# Side-chain replacements in a nanobody against the anti-sigma F factor antagonist

Target, the anti-sigma F factor antagonist from Bacillota: MTPEIEVLDSTLVARLQGELDMKVTDSMRSALDQALDTSGAKHLLFDLRQVSFIDSSGLGVILGRYRRIVDKGGRLGFVNVEPPVRRVLELSGVLRISTEFQDEHQAVAELARGGLA

Starting nanobody (VHH, 120 residues): QVQLQESGGGLVQAGGSLRLSCAASGSLSDIMRIDWDRQAPGKQRELVATITRRGYTKYADSVKGRFTISRDNAKNTVYLQMNSLKPEDTAVYYCNALVFDEDNDFDLYWGQGTQVTVSS

A model of the two together, with the target as the first chain:
Amino acid sequence: MTPEIEVLDSTLVARLQGELDMKVTDSMRSALDQALDTSGAKHLLFDLRQVSFIDSSGLGVILGRYRRIVDKGGRLGFVNVEPPVRRVLELSGVLRISTEFQDEHQAVAELARGGLA
Amino acid sequence: QVQLQESGGGLVQAGGSLRLSCAASGSLSDIMRIDWDRQAPGKQRELVATITRRGYTKYADSVKGRFTISRDNAKNTVYLQMNSLKPEDTAVYYCNALVFDEDNDFDLYWGQGTQVTVSS
């Protein structure tokens, strides 16, 4: 899998597709790390519109990238989450440390404002 | 596993000050972020202040200029200095810690809370 990655207002927007499992973790990790290294983005936004499945290995890649930004006050966001995938995010506790937005435009605008401080 | 213990709450007159402490078991260098949240009766829990391992801080608009979050790594303690207190600051204050393990799993640890009551 090759995620579509775009940086908007210091937010790295990653549009993922298919099943996020062990088969794609190496390529997903590499693409996201390279984009973070190159851009220095402060925030992470994942667009999951085309994601049909996610397991613990796919979540681990997302959380590993969040770990890279949290120290500098970076935030983790999600948009377009389908119900089966949302259930996994809820059960794993990820939604307690992240924010779900209505769409990419709203998410990028709100993340650019920073919220607290 | 991390244990958090809040202290420093109490009853104070409006305009007064309190300093809350959040003592962590183990090293603060292993904790990515510590937040202070508060919850008043009948209201939802709200984020008050954040400090990260690298020293990045954030504050809720309602407390900016009045509250200061800080950390003392030698004492493994995070502080919330609360000045110019108002009756609306009355709440139970909780600290929580975000920790990642080597496999990028995370845990959130919560203290049991300390009551702050500001009388008018």
């Amino acid at each position: 899998m090759t995620p579509e990655i775009e940086v908007l207002d210091s937010t790295l927007v990653a549009r993922l597709q298919g099943e996020l499992d062990m088969k794609v973790t190496d390529s997903m990790r590499s693409a996201l790390d390279q984009a973070l290294d190159t851009s220095g983005a402060k925030h992470l936004l994942f667009d999951l519109r085309q994601v049909s499945f996610i397991d613990s290995s796919g979540l681990g890649v997302i959380l590993g990238r969040y770990r890279r930004i949290v120290d500098k006050g970076g935030r983790l966001g999600f948009v377009n989450v389908e119900p089966p995938v949302r259930r996994v995010l809820e059960l794993s506790g990820v939604l307690r440390i992240s924010t779900e937005f209505q769409d990419e435009h709203q998410a990028v605008a709100e993340l650019a404002r920073g919220g607290l401080a | 596993q991390v244990q958090l213990q809040e202290s420093g709450g109490g009853l104070v007159q409006a305009g007064g000050s309190l300093r809350l402490s959040c003592a962590a078991s183990g090293s603060l260098s292993d904790i990515m972020r510590i937040d202070w949240d508060r919850q008043a009766p009948g209201k939802q829990r709200e984020l008050v202040a954040t400090i990260t391992r690298r020293g990045y801080t954030k504050y809720a608009d309602s407390v900016k200029g009045r509250f200061t979050i800080s950390r003392d790594n030698a004492k493994n303690t995070v502080y919330l200095q609360m000045n110019s207190l108002k009756p609306e600051d009355t709440a139970v204050y909780y600290c929580n810690a975000l920790v990642f393990d080597e496999d990028n799993d995370f845990d959130l640890y919560w203290g049991q809370g300390t009551q702050v009551t500001v009388s008018s």

The site combined the target's helical residues Leu63, Gly64, Tyr66 and Arg67, the loop from Val70 to Gly73, a patch around Gly93, Val94 and Ile97, and Leu116 near the C terminus. Numbering is sequential along each chain and follows no antibody scheme. All structures and binding outcomes here came from computational prediction, not measurement.

## Design 1: p.Phe106Leu

Phe106, in the nanobody's CDR3, lay against the target's Leu63, Gly93, Val94 and Ile97. With leucine there, computed binding went down sharply, and the starting design was kept. No reliable binding geometry emerged. Leucine is hydrophobic too, so the patch probably needed the ring's size or flat shape as well.

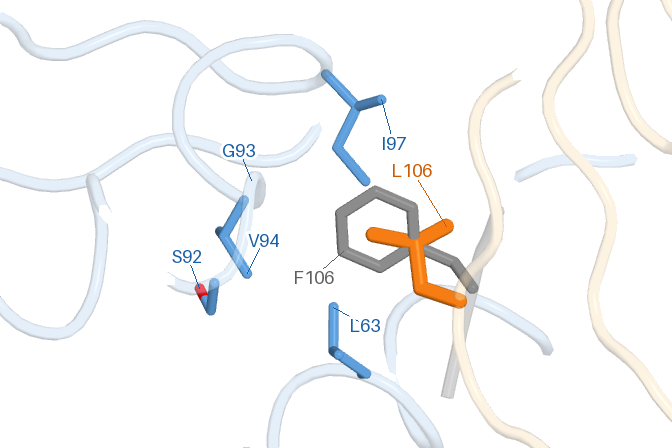
The p.Phe106Leu replacement, with the old side chain gray, the new one orange, and target residues including Leu63, Val94 and Ile97 blue. Throughout, dashed lines are the polar contacts of just the one model drawn; a bond that most other predictions lack is treated as absent in the text.

## Design 2: p.Phe106Tyr

This replacement added a hydroxyl to the same ring on that nonpolar patch. It ranked worse than the start and was dropped. Tyr106 still touched the target's Leu63 and hydrogen-bonded to the Ser92 backbone, but lost Gly93, Val94 and Ile97. The new bond apparently did not repay the lost packing.

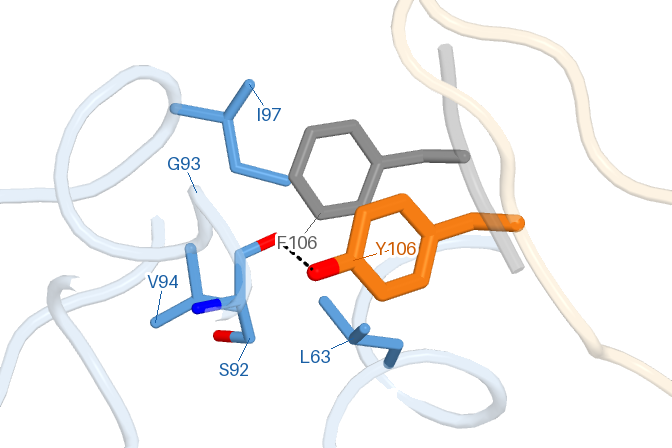
The p.Phe106Tyr replacement beside target Leu63, Ser92, Val94 and Ile97.

## Design 3: p.Tyr56Leu/p.Leu108Val

Tyr56 in CDR2 rested on the target's Lys72, and Leu108 in CDR3 on its Ile97. Shrinking both was predicted to be very damaging, so neither change was kept. The nanobody could not be placed with confidence. Shorter side chains may have fallen short of their partners, though either replacement could have been responsible.

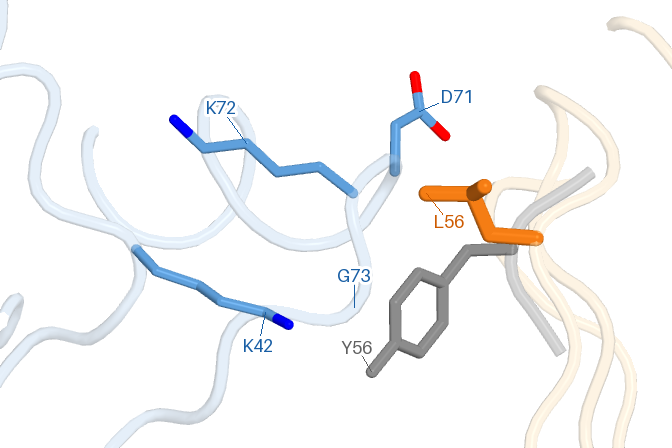
The p.Tyr56Leu replacement, laid onto the earlier pose, near target Lys42, Lys72 and Gly73.

## Design 4: p.Arg33Leu/p.Leu98Trp

Arg33 in CDR1 hydrogen-bonded to the target's Tyr66 and touched Val70, while Leu98 in CDR3 leaned on the same tyrosine. The pair ranked far worse than the start and was discarded. There was no dependable pose to inspect, but leucine cannot make arginine's side-chain hydrogen bond, and tryptophan may have crowded Tyr66.

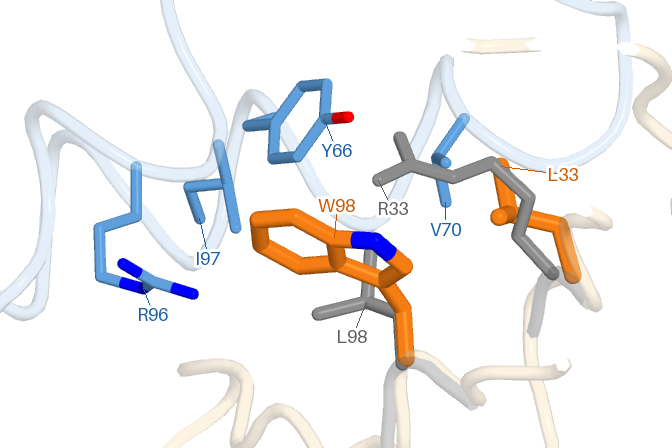
The p.Arg33Leu/p.Leu98Trp pair, laid onto the earlier pose, with target Tyr66, Val70, Arg96 and Ile97.

## Design 5: p.Arg33Asn

Here Arg33, the partner of target Tyr66 and Val70, was replaced alone with a shorter polar residue. Computed binding fell steeply, and arginine stayed. The complex was too uncertain to read contacts from. Polarity alone seemed insufficient, perhaps because the position also required arginine's reach or charge.

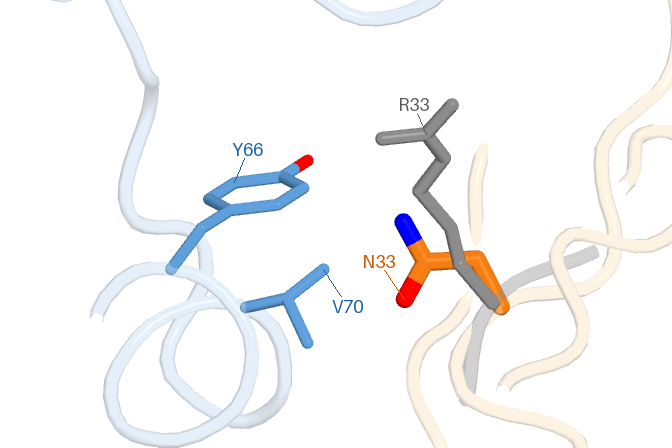
The p.Arg33Asn replacement, superimposed on the earlier pose, with target Tyr66 and Val70.

## Design 6: p.Thr52Ile/p.Leu98Ile

Thr52 in CDR2 touched the target's Asp71 and hydrogen-bonded to its backbone, and the binder's Leu98 contacted target Tyr66. With isoleucine at both, the modelled interaction got much weaker, leaving the start as the best design so far. No trustworthy pose remained. Losing the hydroxyl at 52 was one plausible cause, and branching closer to the backbone at 98 another.

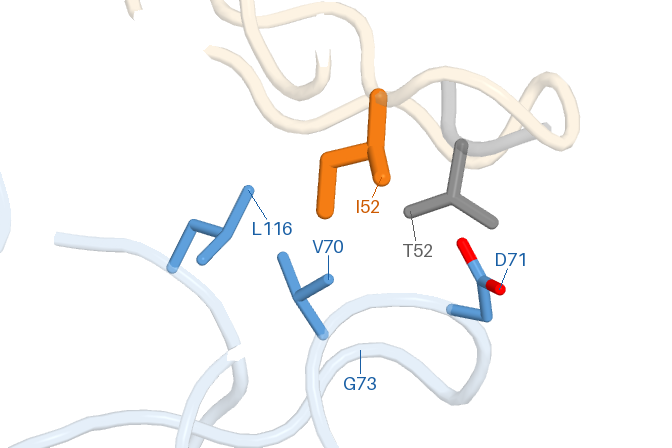
The p.Thr52Ile replacement near target Val70, Asp71 and Gly73.

## Design 7: p.Asn104Asp

Asn104 in CDR3 sat against the target's Gly64 and hydrogen-bonded to Arg67. Aspartate ranked better, making this the best design so far. Asp104 preserved the Gly64 contact and formed a salt bridge with Arg67. The gain probably came from adding a complementary charge with almost no change in shape.

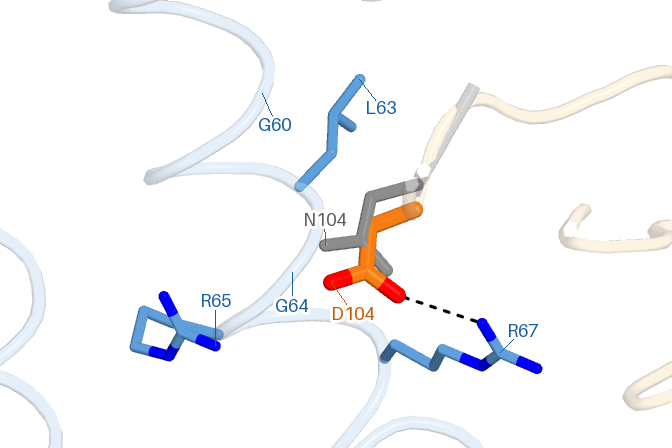
The p.Asn104Asp replacement alongside target Gly60, Gly64 and Arg67.

## Design 8: p.Arg54Val/p.Phe100Asp

In the Asp104 design, Arg54 in CDR2 made a salt bridge with the target's Asp71, and Phe100 in CDR3 covered its Leu63, Tyr66 and Arg67. Computed binding went far down with these replacements, and both were dropped. The binding geometry was unresolved. Valine removed a charge pair, while aspartate put a charge where a ring had packed, and either could explain the loss.

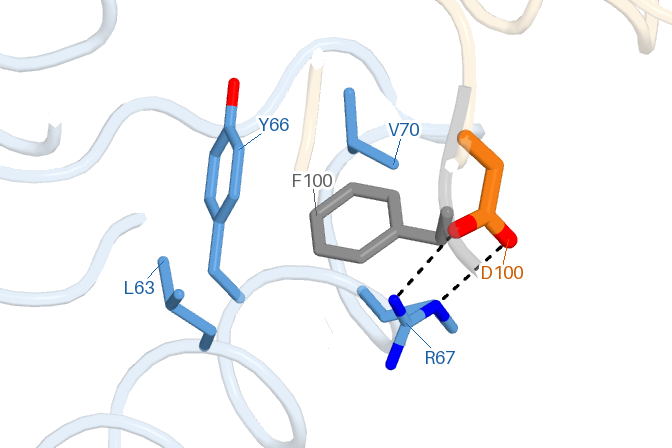
The p.Phe100Asp replacement with target Leu63, Tyr66, Arg67 and Val70.

## Design 9: p.Arg54Gln/p.Phe106Gly

Glutamine neutralized the binder's Arg54 opposite target Asp71, and glycine removed the ring from target Leu63, Gly93, Val94 and Ile97. This ranked far below the Asp104 design and was set aside. No convincing complex was obtained. Emptying position 106 was a likely contributor given the earlier single replacements, but the effect at 54 could not be separated.

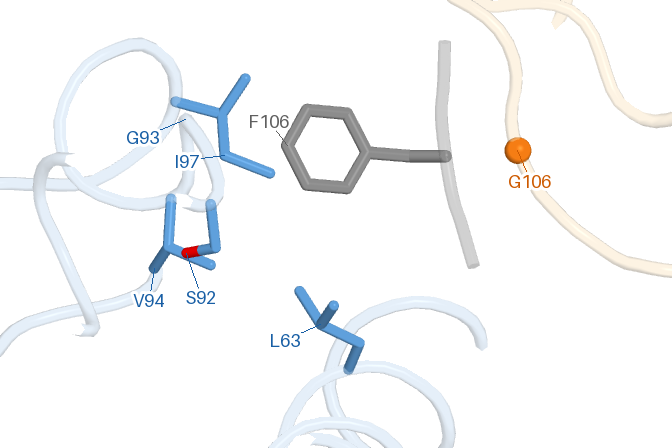
The p.Phe106Gly replacement, laid onto the earlier pose, by target Leu63, Val94 and Ile97.

## Design 10: p.Arg53Trp/p.Phe106Glu

Arg53 in CDR2 also formed a salt bridge with the target's Asp71, while Phe106 occupied the nonpolar patch. The combination was predicted to be severely damaging and was not carried forward. Its pose was unreliable. Burying glutamate among hydrophobic groups is usually costly, and trading a salt bridge for bulky tryptophan may have added to that.

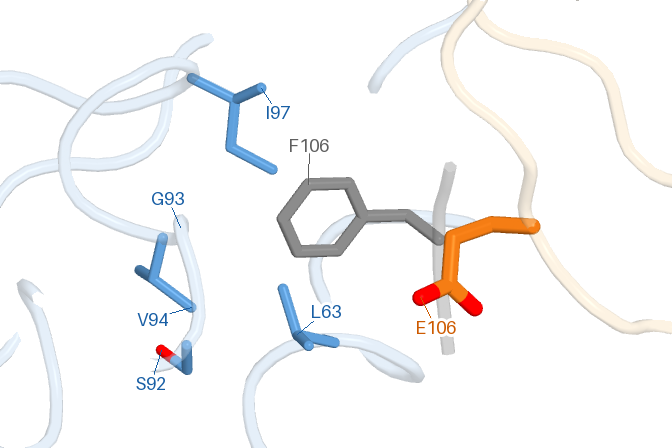
The p.Phe106Glu replacement, overlaid on the earlier pose, among target Leu63, Val94 and Ile97.

## Design 11: p.Thr50Gln/p.Phe100Trp

Thr50 in CDR2 only grazed the target's Leu116, whereas Phe100 lay across its Leu63, Tyr66 and Arg67. Enlarging both weakened the modelled interaction, so the Asp104 design stood. Gln50 now packed against Leu116, and Trp100 held Tyr66 and Arg67 but lost Leu63. The larger ring may have fitted less well, although it was never tested alone.

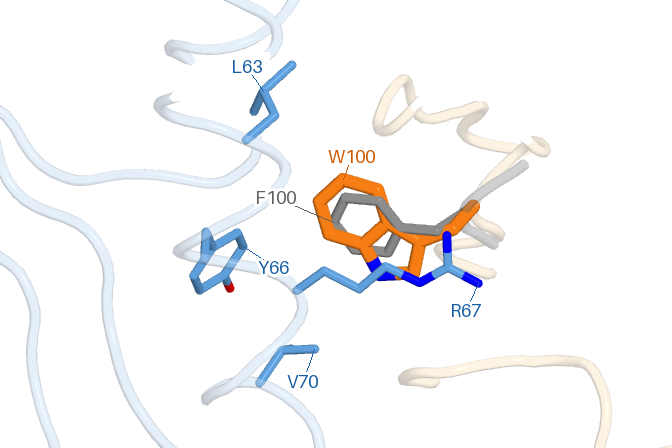
The p.Phe100Trp replacement beside target Leu63, Tyr66, Arg67 and Val70.

## Design 12: p.Met32Asn/p.Lys58Arg

Met32 in CDR1 touched the target's Val70 and Asp71. Lys58 in CDR2 hydrogen-bonded to the target's Gly114 backbone and contacted Leu116. Computed binding went up substantially, and both replacements joined Asp104 in the best design so far.

Asn32 kept the Val70 contact and hydrogen-bonded to Asp71, and the binder's Phe100 now reached Val70 too. Arg58 lay against the target's Arg75 despite their like charges. A polar partner for Asp71 plausibly helped, and arginines can stack through their flat ends, but neither replacement could be credited separately.

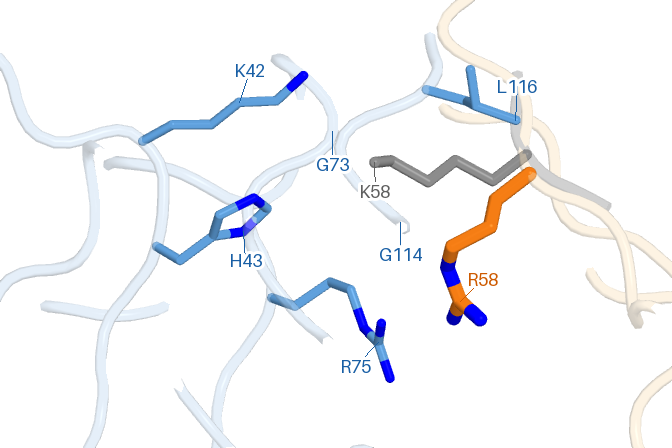
The p.Lys58Arg replacement near target Gly73, Arg75, Gly114 and Leu116.

## Design 13: p.Asn32Gln/p.Phe106Leu

This lengthened Asn32, which bonded to target Asp71 and touched Val70, and again put leucine in place of the ring on the nonpolar patch. It ranked far worse than design 12 and was discarded.

Gln32 retained only Val70, and Leu106 only Ile97. Elsewhere, the binder's Arg33 gained contact with target Ile97 and its Leu108 with target Gly93, while Phe100 lost target Val70. The thinner packing at 106 fitted the result of design 1, and the missing Asp71 bond may have compounded it.

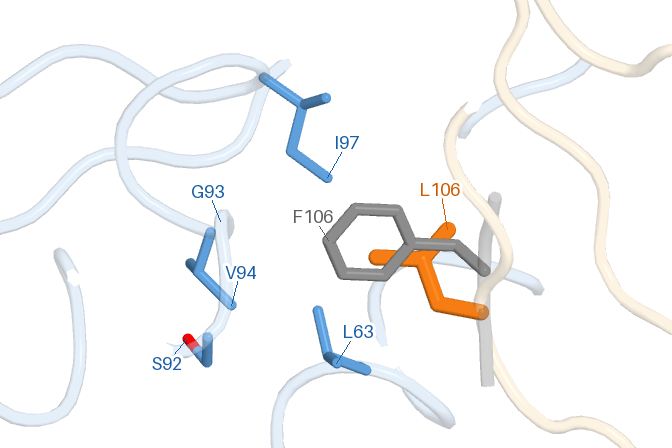
The p.Phe106Leu replacement with target Leu63, Gly93, Val94 and Ile97.

## Design 14: p.Thr52Ser/p.Asp107Thr

Thr52 touched the target's Asp71 and bonded to its backbone, while Asp107 in CDR3 had no consistent target contact. The pair was predicted to be advantageous over design 12 and became the best design so far.

Ser52 kept threonine's interactions, and the binder's Arg54 gained a backbone-to-backbone hydrogen bond with Asp71. Thr107 likewise found no lasting partner. Removing a methyl may have let CDR2 settle against the target loop, though an indirect effect from 107 was also possible.

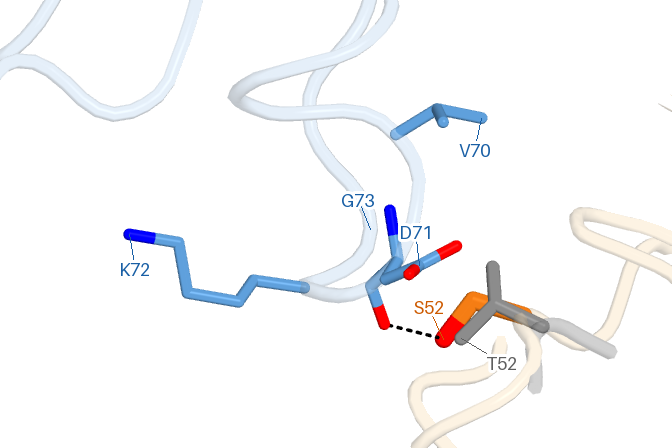
The p.Thr52Ser replacement beside target Val70, Asp71, Lys72 and Gly73.

## Design 15: p.Glu102Leu

Glu102 in CDR3 made only glancing contact with the target's Arg67. Leucine was predicted to be tolerated, ranking about level with design 14, which was retained. Leu102 was similarly peripheral. The binder's Asp104 gained contact with target Gly60 but lost its Arg67 salt bridge, and the contacts did not explain why that carried no clear cost.

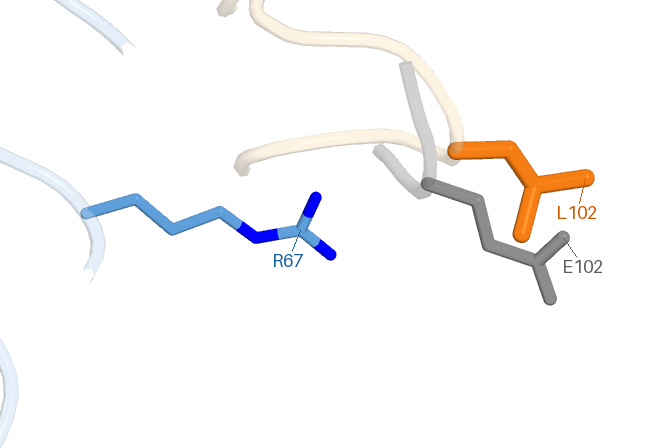
The p.Glu102Leu replacement next to target Arg67.

## Design 16: p.Arg54Lys/p.Leu108His

Besides its backbone bond, Arg54 now touched the target's Asp71 and Lys72, while Leu108 rested on target Ile97. The modelled interaction became far weaker with these replacements, and neither was kept.

Lys54 maintained the Asp71 interactions but lost Lys72. His108 touched target Arg96 as well as Ile97, and the binder's Phe100 lost target Leu63. Polar histidine may have suited Ile97 poorly, but these modest shifts did not clearly account for so large a drop.

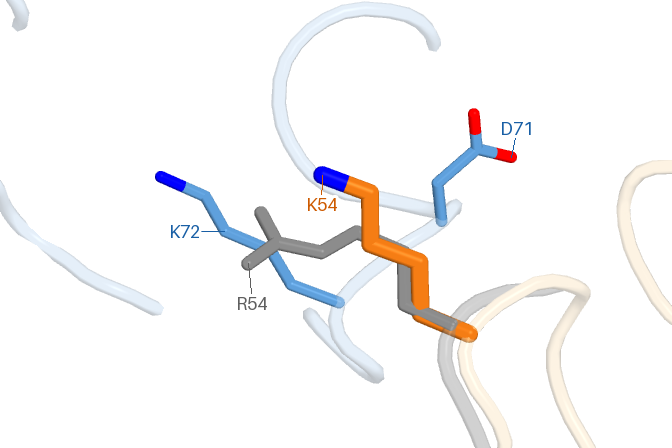
The p.Arg54Lys replacement with target Asp71 and Lys72.

## Design 17: p.Arg33Met/p.Ser52Thr

By now Arg33 hydrogen-bonded to both the target's Tyr66 and its Ile97 backbone, besides touching Val70. Ser52, bonded to the target's Asp71 backbone, reverted to threonine. Computed binding dropped heavily against design 14, and the pair was rejected.

Met33 kept only Val70, while Thr52 matched serine's contacts. The binder's Arg54 lost its backbone bond and its Leu98 lost target Tyr66, although Arg58 gained a bond to the target's Gly73 backbone. Losing Arg33's hydrogen bonds probably mattered, in line with design 5, but the reversion may also have contributed.

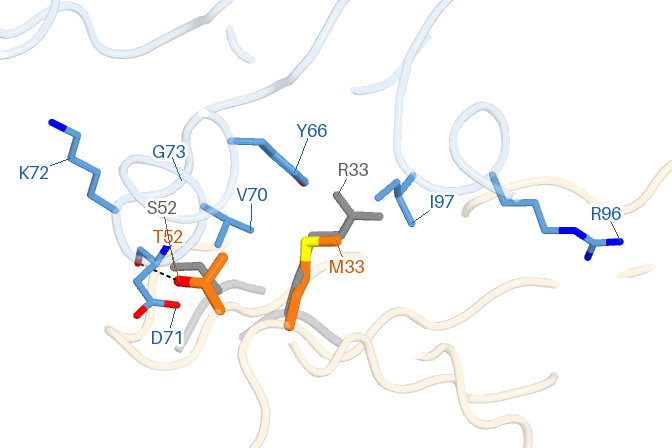
The p.Arg33Met/p.Ser52Thr pair with target Tyr66, Val70, Asp71 and Ile97.

## The final design: p.Met32Asn/p.Thr52Ser/p.Lys58Arg/p.Asn104Asp/p.Asp107Thr

Design 14 was the best overall. It ranked far better than the start, and its interface was predicted with confidence.

Final sequence: QVQLQESGGGLVQAGGSLRLSCAASGSLSDINRIDWDRQAPGKQRELVATISRRGYTRYADSVKGRFTISRDNAKNTVYLQMNSLKPEDTAVYYCNALVFDEDDDFTLYWGQGTQVTVSS

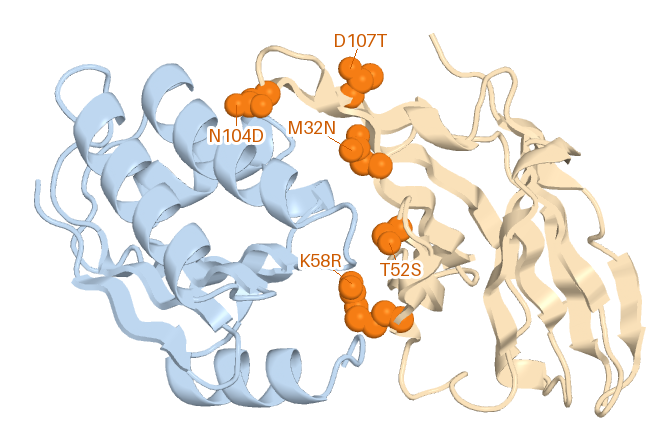
The whole final complex, with the target pale blue, the nanobody pale orange and the side chains that differ from the start as orange spheres.

## What this target wants from a binder

In CDR3, the predictions favored phenylalanine at 106 on the target's Leu63, Gly93, Val94 and Ile97. The binder's Leu98, Phe100 and Leu108 extended that nonpolar surface over target Tyr66 and Ile97, though they were only ever replaced alongside other residues. At 104, aspartate was preferred to asparagine opposite target Arg67.

In CDR1 and CDR2, the predictions favored a long hydrogen-bond donor, Arg33, for target Tyr66. Target Asp71 was best served by small polar Asn32 and Ser52 together with Arg53 and Arg54, while the binder's Arg58 lay along target Arg75 and Gly114 to Leu116. Apart from Arg33, these preferences rested on paired replacements.

The clearest things to avoid were a smaller or more polar side chain at 106 and the loss of arginine at 33. Pairs that removed the arginines facing Asp71 also ranked far worse. The predicted gains all left the hydrophobic residues of CDR3 intact and refined the polar contacts around them.